The target is a copper-binding protein: MKLRYSFCVSLLVCLLASQWVAADDITRRATRLEPLELNAADGFSIKRYELEAGVYYRWRIQSDGLEEYKLLAPDFFRESWIDQVVVEGLEVKPMGLHAVEFDRSGQMDVWFVTIRPGTYPFYIEGLERQGFSGEFVVK

The starting binder is a nanobody (VHH), numbered sequentially along its chain: EVQLVESGGGLVQPGGSLRLSCAASGGANVLKRMGWFRQAPGKEREFVAAIHPADGVTAYADSVKGRFTISADNSKNTAYLQMNSLKPEDTAVYYCAKILKYGRKDWGQGTLVTVSS

Predicted complex (target, then binder):
């Protein structure tokens, strides 16, 4: 009788523990987008990203340093939760994002969740017609 | 007001070489970002090469990689384009540019390069 109680209590605790689903540690399951290269000769390396609403992404952006690149996506940034911007291992935790700007060669990682489906432009200010215009398509 | 003066253009046979110079005057004495562009008759101006001397970075259009070399001498406020193994399709007016914020450029007046037999 005592052994049956101990066995049943252990089984019940295991069943209850199995109901604890680790939810919303989105950093472990980040989807890594193909890096966006900013190239003075070629423009954007990628002009279209197809995303799912509610998915956590890492967007790596790499500059050749041969233009002063101000990257804008005002509608996209407004409709996204920006978790962090990472520059050389340093993490910025912003309340929102207006732009990212490269005065030199380098890399920034933008970690975000986008929620509202839609088509959202991204571009380099002043260079839109030199191959620096693209879009996010969020489903 | 910064002025850019290109020189070194001319007529050259296929396989030949030219060195273009771009002297900057009338402004601050530092070349930050400089570029070379070219325009063939009936075509749009196209990127050729760029340099950021302080960072030691360069870029080239695919059509000129391995044949052209961009360089700069900050003590002379001058950018250079060494053009080797020239081809008839390199025939164009070559423009030097100081690369400014947000896609703006200060342009030189251009120098003609003609590659023909």
């Amino acid at each position: 009788m005592k052994l049956r109680y101990s066995f049943c209590v252990s089984l019940l605790v295991c069943l209850l523990a199995s109901q604890w689903v680790a939810a919303d540690d989105i950093t472990r399951r980040a989807t890594r987008l193909e890096p966006l290269e900013l190239n003075a000769a070629d423009g954007f390396s990628i002009k279209r990203y197809e995303l799912e609403a509610g998915v956590y992404y890492r967007w790596r952006i790499q500059s050749d340093g041969l233009e002063e690149y101000k990257l804008l996506a005002p509608d996209f940034f407004r409709e996204s939760w920006i978790d962090q911007v990472v520059v050389e291992g340093l993490e910025v935790k912003p309340m929102g994002l207006h732009a990212v700007e490269f005065d030199r060669s380098g890399q920034m990682d933008v970690w975000f969740v986008t929620i509202r489906p839609g088509t959202y432009p991204f571009y380099i200010e002043g260079l839109e017609r030199q191959g620096f215009s693209g879009e996010f398509v969020v489903k | 007001e910064v002025q850019l003066v290109e020189s070194g253009g001319g007529l050259v046979q296929p396989g030949g070489s030219l060195r273009l110079s771009c002297a900057a005057s009338g402004g601050a004495n530092v070349l930050k970002r400089m570029g070379w562009f070219r325009q063939a008759p009936g075509k749009e101006r196209e990127f050729v090469a760029a340099i950021h001397p302080a960072d030691g970075v360069t870029a080239y259009a695919d059509s000129v990689k391995g044949r052209f070399t961009i360089s700069a001498d900050n003590s002379k406020n001058t950018a250079y384009l060494q053009m080797n193994s020239l081809k008839p399709e390199d025939t164009a007016v070559y423009y030097c540019a100081k690369i400014l914020k947000y896609g703006r450029k200060d342009w030189g007046q251009g120098t003609l390069v003609t590659v023909s037999s």

Every structure here, like every gain, loss or tie, is computed rather than measured.

## Round 1: Val57Gln and Ala59Tyr

Both edits are in the binder's CDR2, where Val57 rests against target Leu66 and Ala59 grazes target Asp64 and Leu66. Under this pair, the interface is predicted to become far weaker.

The variant has no reliable placement on the target, so there are no new contacts to read. A polar amide may suit the leucine poorly, or the tyrosine may be too large. The starting sequence remains the working design.

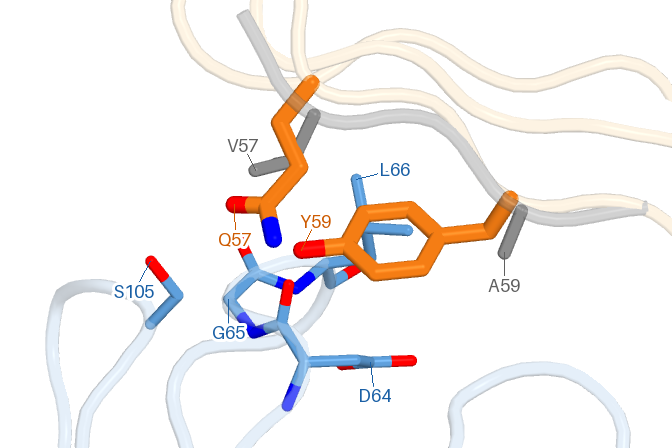
Val57Gln and Ala59Tyr laid onto the earlier pose, with old side chains in gray, new ones in orange, and target Asp64, Gly65, Leu66 and Ser105 in blue. The close-ups each come from a single predicted structure, whose polar contacts are dashed; the discussion ignores those that don't recur across predictions.

## Round 2: Val57Asn and Ala59Lys

The same two binder residues beside target Leu66 now become a shorter amide and a long, positive side chain. With these edits, the binder's computed affinity falls sharply.

No dependable complex emerges. Surrounding a leucine with polar groups probably costs hydrophobic contact, though either edit could be responsible.

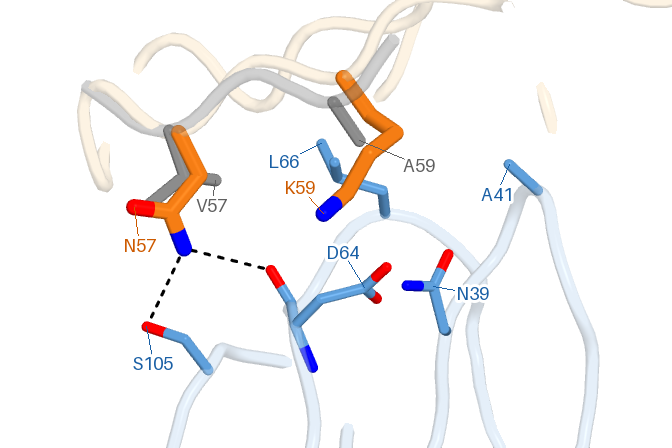
Val57Asn and Ala59Lys, with target Asn39, Ala41, Asp64, Leu66 and Ser105.

## Round 3: Ala50Gly and Ile99Leu

Binder Ala50, in CDR2, sits against target Leu66, while Ile99, in CDR3, leans on target Glu67. Should the binder carry glycine and leucine there, its affinity is expected to fall a long way.

The binding mode becomes uncertain. Glycine removes a methyl group and loosens the backbone, and leucine moves a branch point, so either could disturb a close fit.

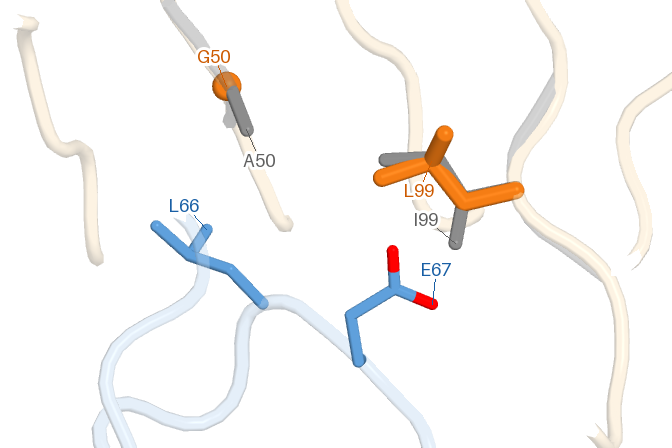
Ala50Gly and Ile99Leu, with target Leu66 and Glu67.

## Round 4: Gly103Thr

Gly103, in the binder's CDR3, makes only glancing contact with target Glu67, Gly126 and Leu127. The predicted binding call for threonine here is a large loss.

The variant cannot be placed with confidence, and this time a single edit is responsible. There may be no room for a side chain, or the loop may need backbone angles that only glycine adopts easily.

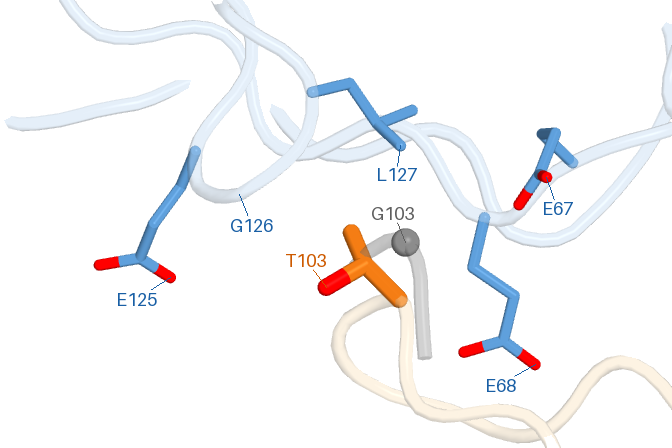
Gly103Thr, with target Glu67, Glu68, Glu125, Gly126 and Leu127.

## Round 5: Arg33Lys and Tyr102Arg

Binder Arg33, in CDR1, hydrogen-bonds to the backbone of target Gly65 and Asp103, lies along Leu66, Glu67 and Glu68, and forms salt bridges with Glu68 and Asp103. Binder Tyr102, in CDR3, touches target Lys70 and hydrogen-bonds to Glu101. The binder bearing both edits is predicted to stick better than the working design.

Lys33 keeps the backbone bonds and the Glu68 bridge and adds a bond to the backbone of target Glu67, while giving up the Asp103 bridge. Arg102 settles against target Glu125 and forms a salt bridge with it. Binder Lys101 also replaces Lys32 as a partner for target Asp103.

Lysine's compact ammonium group plausibly fits well among backbone carbonyls, and an extra positive charge should suit this acidic surface. The credit cannot be divided, and both edits go forward.

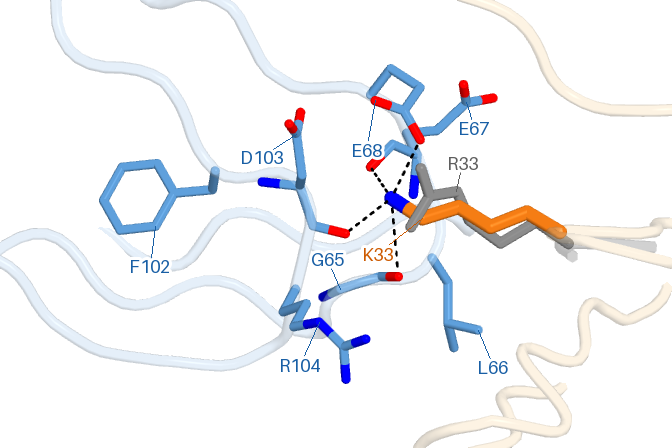
Arg33Lys, with target Gly65 through Glu68 and Phe102 through Arg104.

## Round 6: Ile51Phe and Leu100Ile

Binder Ile51, in CDR2, just brushes target Leu66, and Leu100, in CDR3, just brushes target Glu68. This variant is one to drop, as it is predicted to bind far worse than the working design.

It has no trustworthy pose, and such faint original contacts do not explain the loss. One possibility is that the new shapes disturb the binder's own loops.

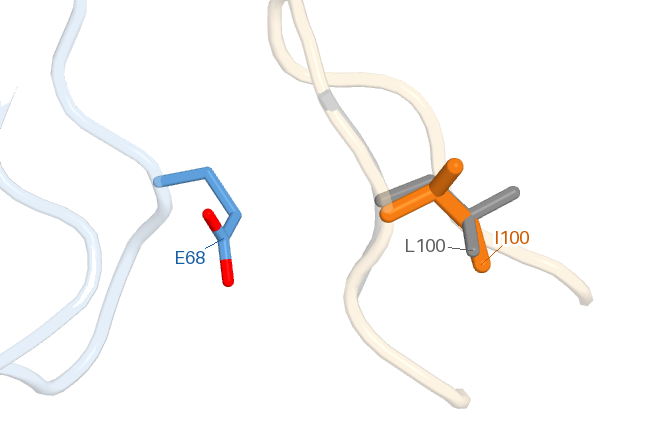
Leu100Ile, with target Glu68.

## Round 7: Ile51Asp and Val57Tyr

Both CDR2 residues lie near target Leu66, with Val57 in solid contact and Ile51 at the margin. Under these edits, the modelled interface becomes much weaker.

No convincing arrangement is found. Position 51 usually points into a nanobody's body, where a charge would be costly, and tyrosine may be too bulky for the valine's place.

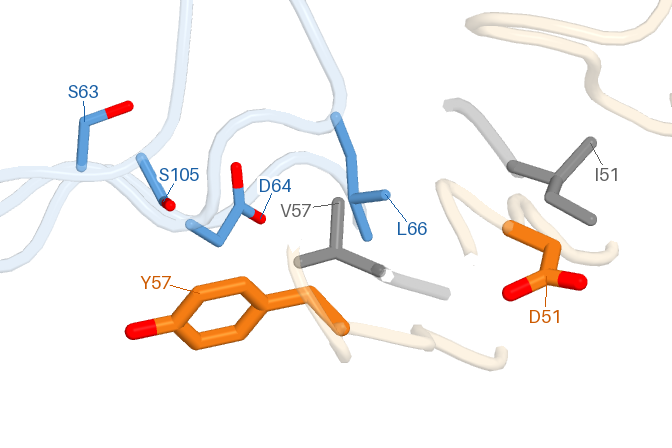
Ile51Asp and Val57Tyr, with target Ser63, Asp64, Leu66 and Ser105.

## Round 8: Ala59Trp and Leu100Ile

Binder Ala59 lightly touches target Asp64 and Leu66, and Leu100 hardly reaches target Glu68. With tryptophan and isoleucine in their places, predicted affinity falls steeply.

The binder's position is unresolved. Tryptophan could crowd the target loop, which would fit the other large replacements at 59. However, Leu100Ile was also present in round 6, so it is a suspect too.

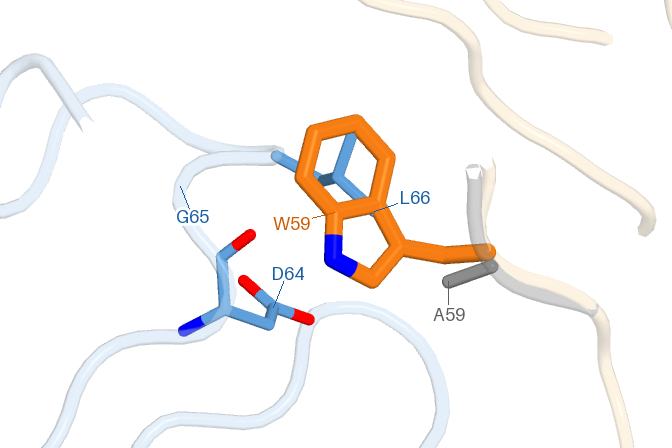
Ala59Trp laid onto the earlier pose, with target Asp64, Gly65 and Leu66.

## Round 9: Gly103Ser

In the working design, binder Gly103 skims target Glu125, Gly126 and Leu127. Should the binder carry serine here, its affinity is expected to drop heavily.

As with threonine, no reliable complex results. Serine is small and unbranched, which strengthens the inference that this spot needs glycine's size or flexibility.

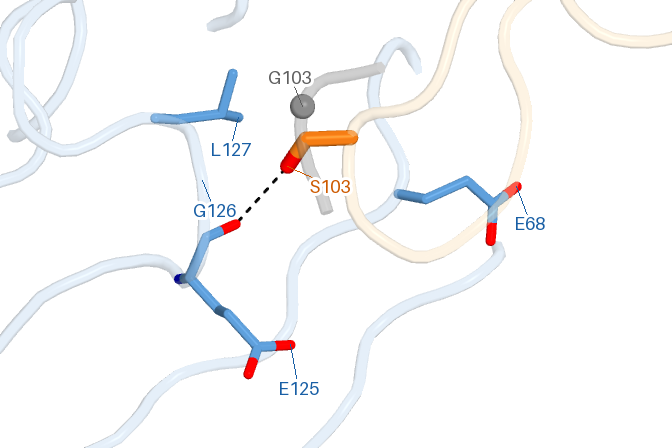
Gly103Ser, with target Glu68, Glu125, Gly126 and Leu127.

## Round 10: Arg102Lys and Lys105Arg

These CDR3 residues both form salt bridges, Arg102 with target Glu125 and Lys105 with target Glu67. The computed binding call for swapping them is essentially no change.

Arg105 keeps the Glu67 bridge, while Lys102 still lies against Glu125 but no longer bridges to it. Long, positive side chains may matter more here than the exact pairing. The working design keeps Arg102 and Lys105.

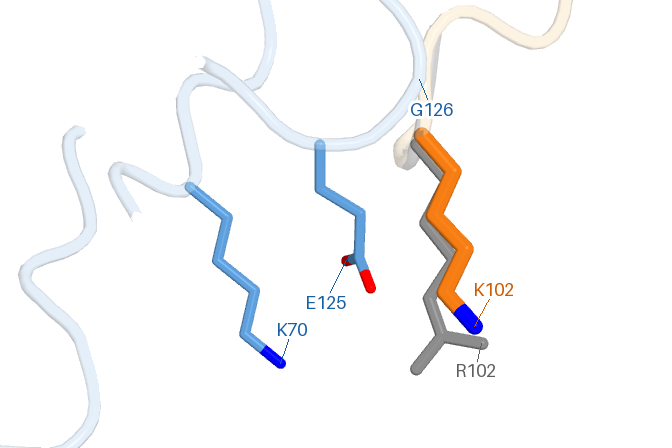
Arg102Lys, with target Lys70, Glu125 and Gly126.

## Round 11: Lys33Tyr and Gly103His

Binder Lys33 bonds to the backbone of target Gly65, Glu67 and Asp103, touches Leu66 and pairs with Glu68. Binder Gly103 sits at the edge of target Glu125 through Leu127. The binder bearing both aromatic replacements is predicted to stick far worse than the working design.

Its contacts cannot be assigned. Tyrosine is unlikely to reproduce lysine's hydrogen bonds, but earlier rounds suggest that losing the glycine could be enough by itself.

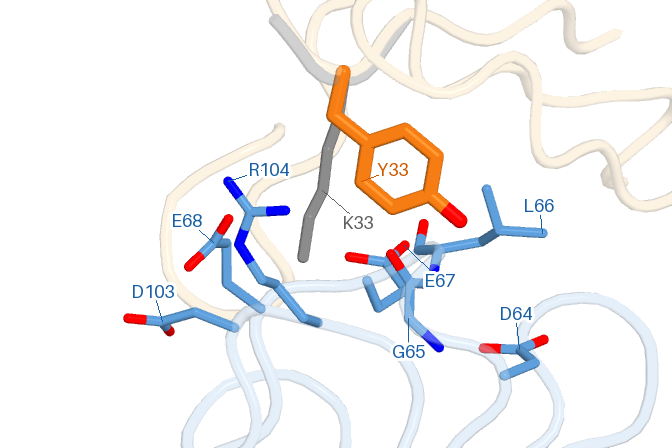
Lys33Tyr laid onto the earlier pose, with target Asp64 through Glu68, Asp103 and Arg104.

## Round 12: His52Arg

His52, in the binder's CDR2, makes only faint contact with target Gly65, Leu66, Asp103 and Arg104. The arginine variant is a keeper, predicted to bind the target better.

Arg52 lies against target Asp103 and forms a salt bridge with it, although it also comes near the like charge of target Arg104. The pose shifts. Binder Phe47, in the framework, leaves target Ala41 and gains Leu66 and Glu67, and binder Val57 meets target Arg104. Binder Lys33 loses its packing with Leu66, and Asp55 loses its bridge to Arg104.

The gain may come from fuller contact with Asp103, from the repacking, or from both. Arg52 joins the working design.

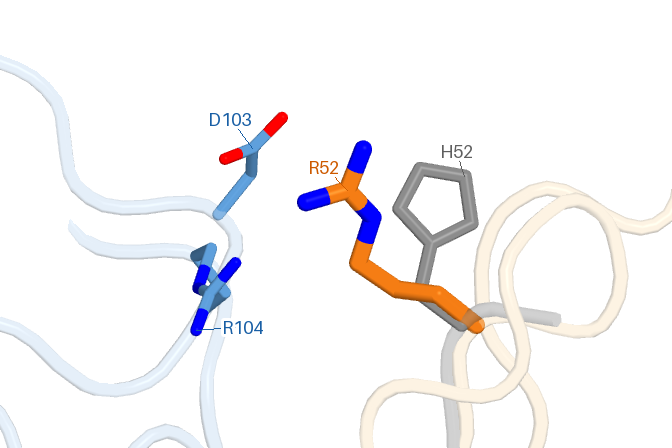
His52Arg, with the old binder laid onto the new pose beside target Asp103 and Arg104.

## Round 13: Arg52Ile and Leu100Lys

Binder Arg52 pairs with target Asp103 while sitting close to the positive Arg104, and binder Leu100 still only grazes target Glu68. Under these edits, the interface is predicted to become stronger.

Ile52 nestles against both Asp103 and Arg104, and binder Asp55 regains its bridge to Arg104. Binder Lys33 adds a bond to the backbone of target Leu66 but loses its Glu68 bridge. Lys100 has as little contact with Glu68 as the leucine did.

Isoleucine probably preserves packing while relieving the repulsion, and Lys100 may add longer-range attraction to the acidic surface. Neither is tested alone, and both are carried forward.

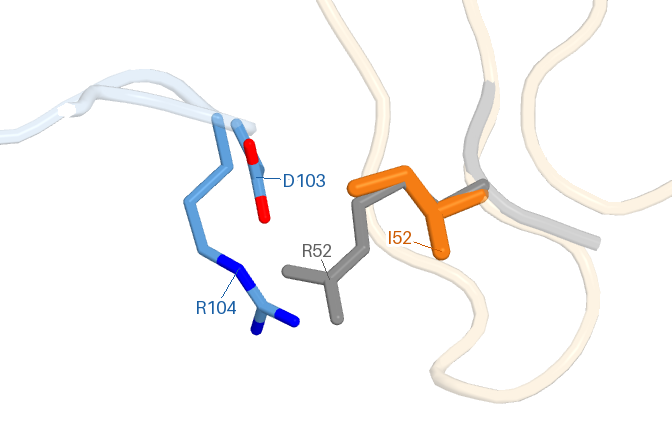
Arg52Ile, with target Asp103 and Arg104.

## Round 14: Lys101Leu

Lys101, in the binder's CDR3, now forms salt bridges with target Glu68 and Glu101. With leucine there, modelled affinity falls by a wide margin.

No credible pose remains. Leucine cannot pair with either carboxylate, so the edit likely removes an electrostatic anchor and leaves a greasy group between acids.

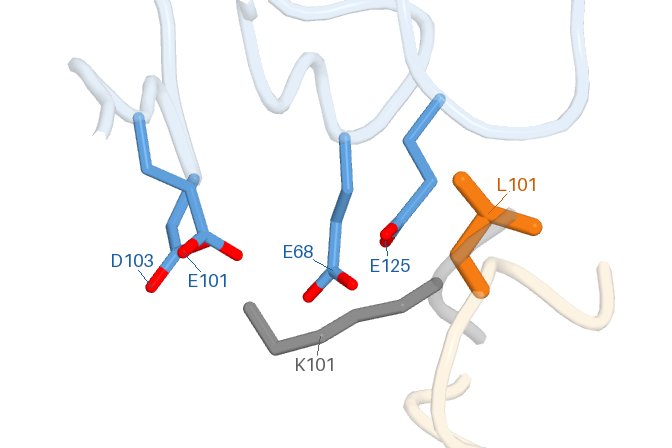
Lys101Leu, with target Glu68, Glu101, Asp103 and Glu125.

## Round 15: Arg102Ser

Binder Arg102 rests against target Glu125 and pairs with its charge. Should the binder carry serine instead, its affinity is expected to plunge.

The complex is no longer well defined. Serine lacks both reach and charge. Since the earlier Tyr102 and Lys102 designs dock without this salt bridge, the loss of a large contacting side chain is probably part of the problem.

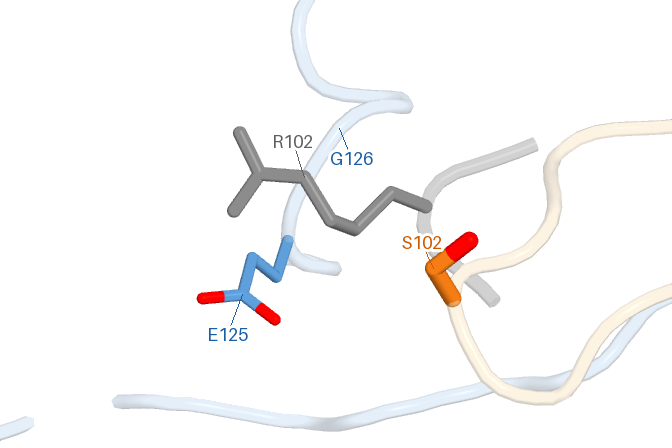
Arg102Ser laid onto the earlier pose, with target Glu125 and Gly126.

## Round 16: Ile99Thr and Gly103Thr

In the current pose, binder Ile99 only skirts target Leu66, Glu67 and Glu68, and Gly103 brushes target Glu67 and Leu127. The predicted binding call for threonine at both is a heavy loss.

The binder finds no clear seat. Gly103Thr did similar damage alone in round 4, so this says little about position 99.

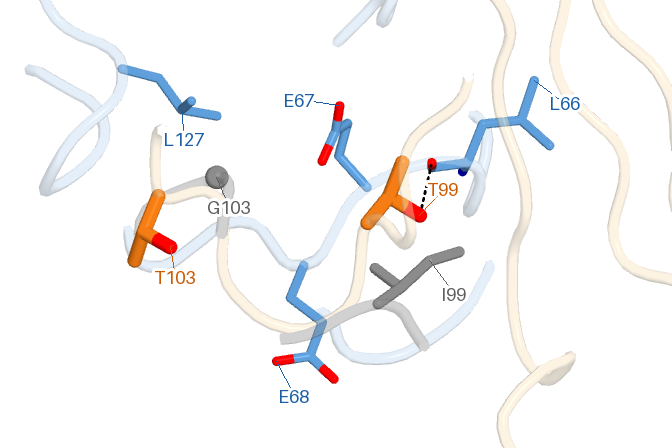
Ile99Thr and Gly103Thr, with target Leu66, Glu67, Glu68 and Leu127.

## Round 17: Asp55Gln

Asp55, in the binder's CDR2, forms a salt bridge with target Arg104. The binder bearing glutamine here is predicted to stick much worse than the working design.

Its placement is too uncertain to show contacts. Losing the charge opposite Arg104 is a likely cause. Still, round 12 improved while that bridge was broken, so aspartate may also help shape the CDR2 turn.

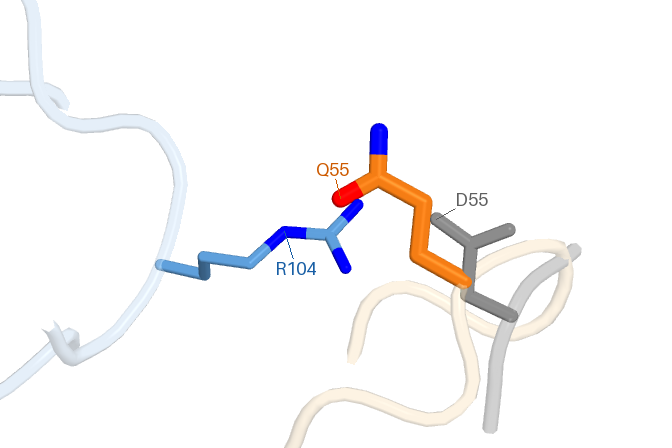
Asp55Gln laid onto the earlier pose, with target Arg104.

## Round 18: Ile52Tyr

Binder Ile52 fits against target Asp103 and Arg104. The tyrosine variant is one to drop, as it is predicted to bind worse.

Tyr52 keeps contact with Arg104 but loses Asp103. Both arginine and isoleucine engage that aspartate, so the rigid ring may simply fit this spot less well. Ile52 stays.

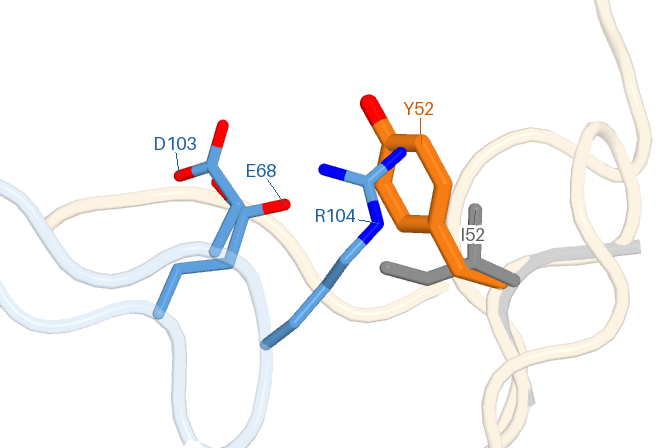
Ile52Tyr, with target Glu68, Asp103 and Arg104.

## The resulting design

The best design overall is the one from round 13, carrying Arg33Lys, His52Ile, Leu100Lys and Tyr102Arg relative to the start: EVQLVESGGGLVQPGGSLRLSCAASGGANVLKKMGWFRQAPGKEREFVAAIIPADGVTAYADSVKGRFTISADNSKNTAYLQMNSLKPEDTAVYYCAKIKKRGRKDWGQGTLVTVSS

It is predicted to bind far better than the starting nanobody, and its interface is modelled with confidence.

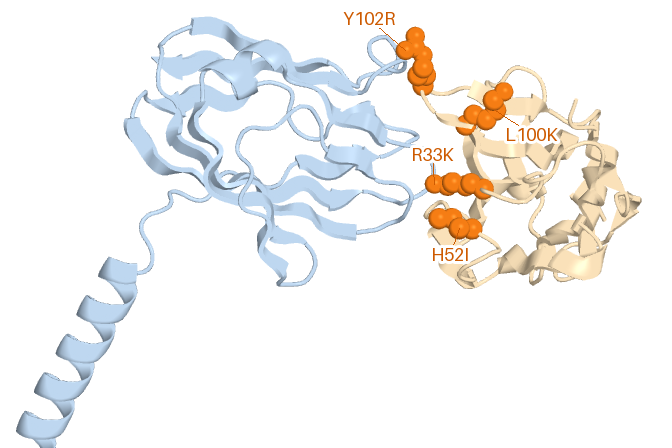
The whole final complex, with the target in pale blue, the binder in pale orange and the side chains that differ from the start as orange spheres.

The predictions favor a binder that meets this largely acidic, loop-rich site with long, positive side chains. Binder Lys33 hydrogen-bonds to the backbone of target Gly65, Leu66, Glu67 and Asp103. In CDR3, Lys101 pairs with target Glu68 and Glu101, Arg102 with Glu125, and Lys105 with Glu67. Exchanging arginine and lysine at 102 and 105 together is tolerated.

Around target Arg104 the preference changes to an acid at binder position 55 and aliphatic packing from Ile52 and Val57. Target Leu66 is covered by the binder's nonpolar Phe47, Ala50 and Ala59.

The clearest things to avoid, each shown by single edits, are a side chain at binder position 103, leucine at 101, serine at 102, glutamine at 55 and, less severely, tyrosine at 52. The predictions also disfavor bulky or polar replacements at 51, 57 and 59, though that evidence comes only from paired edits.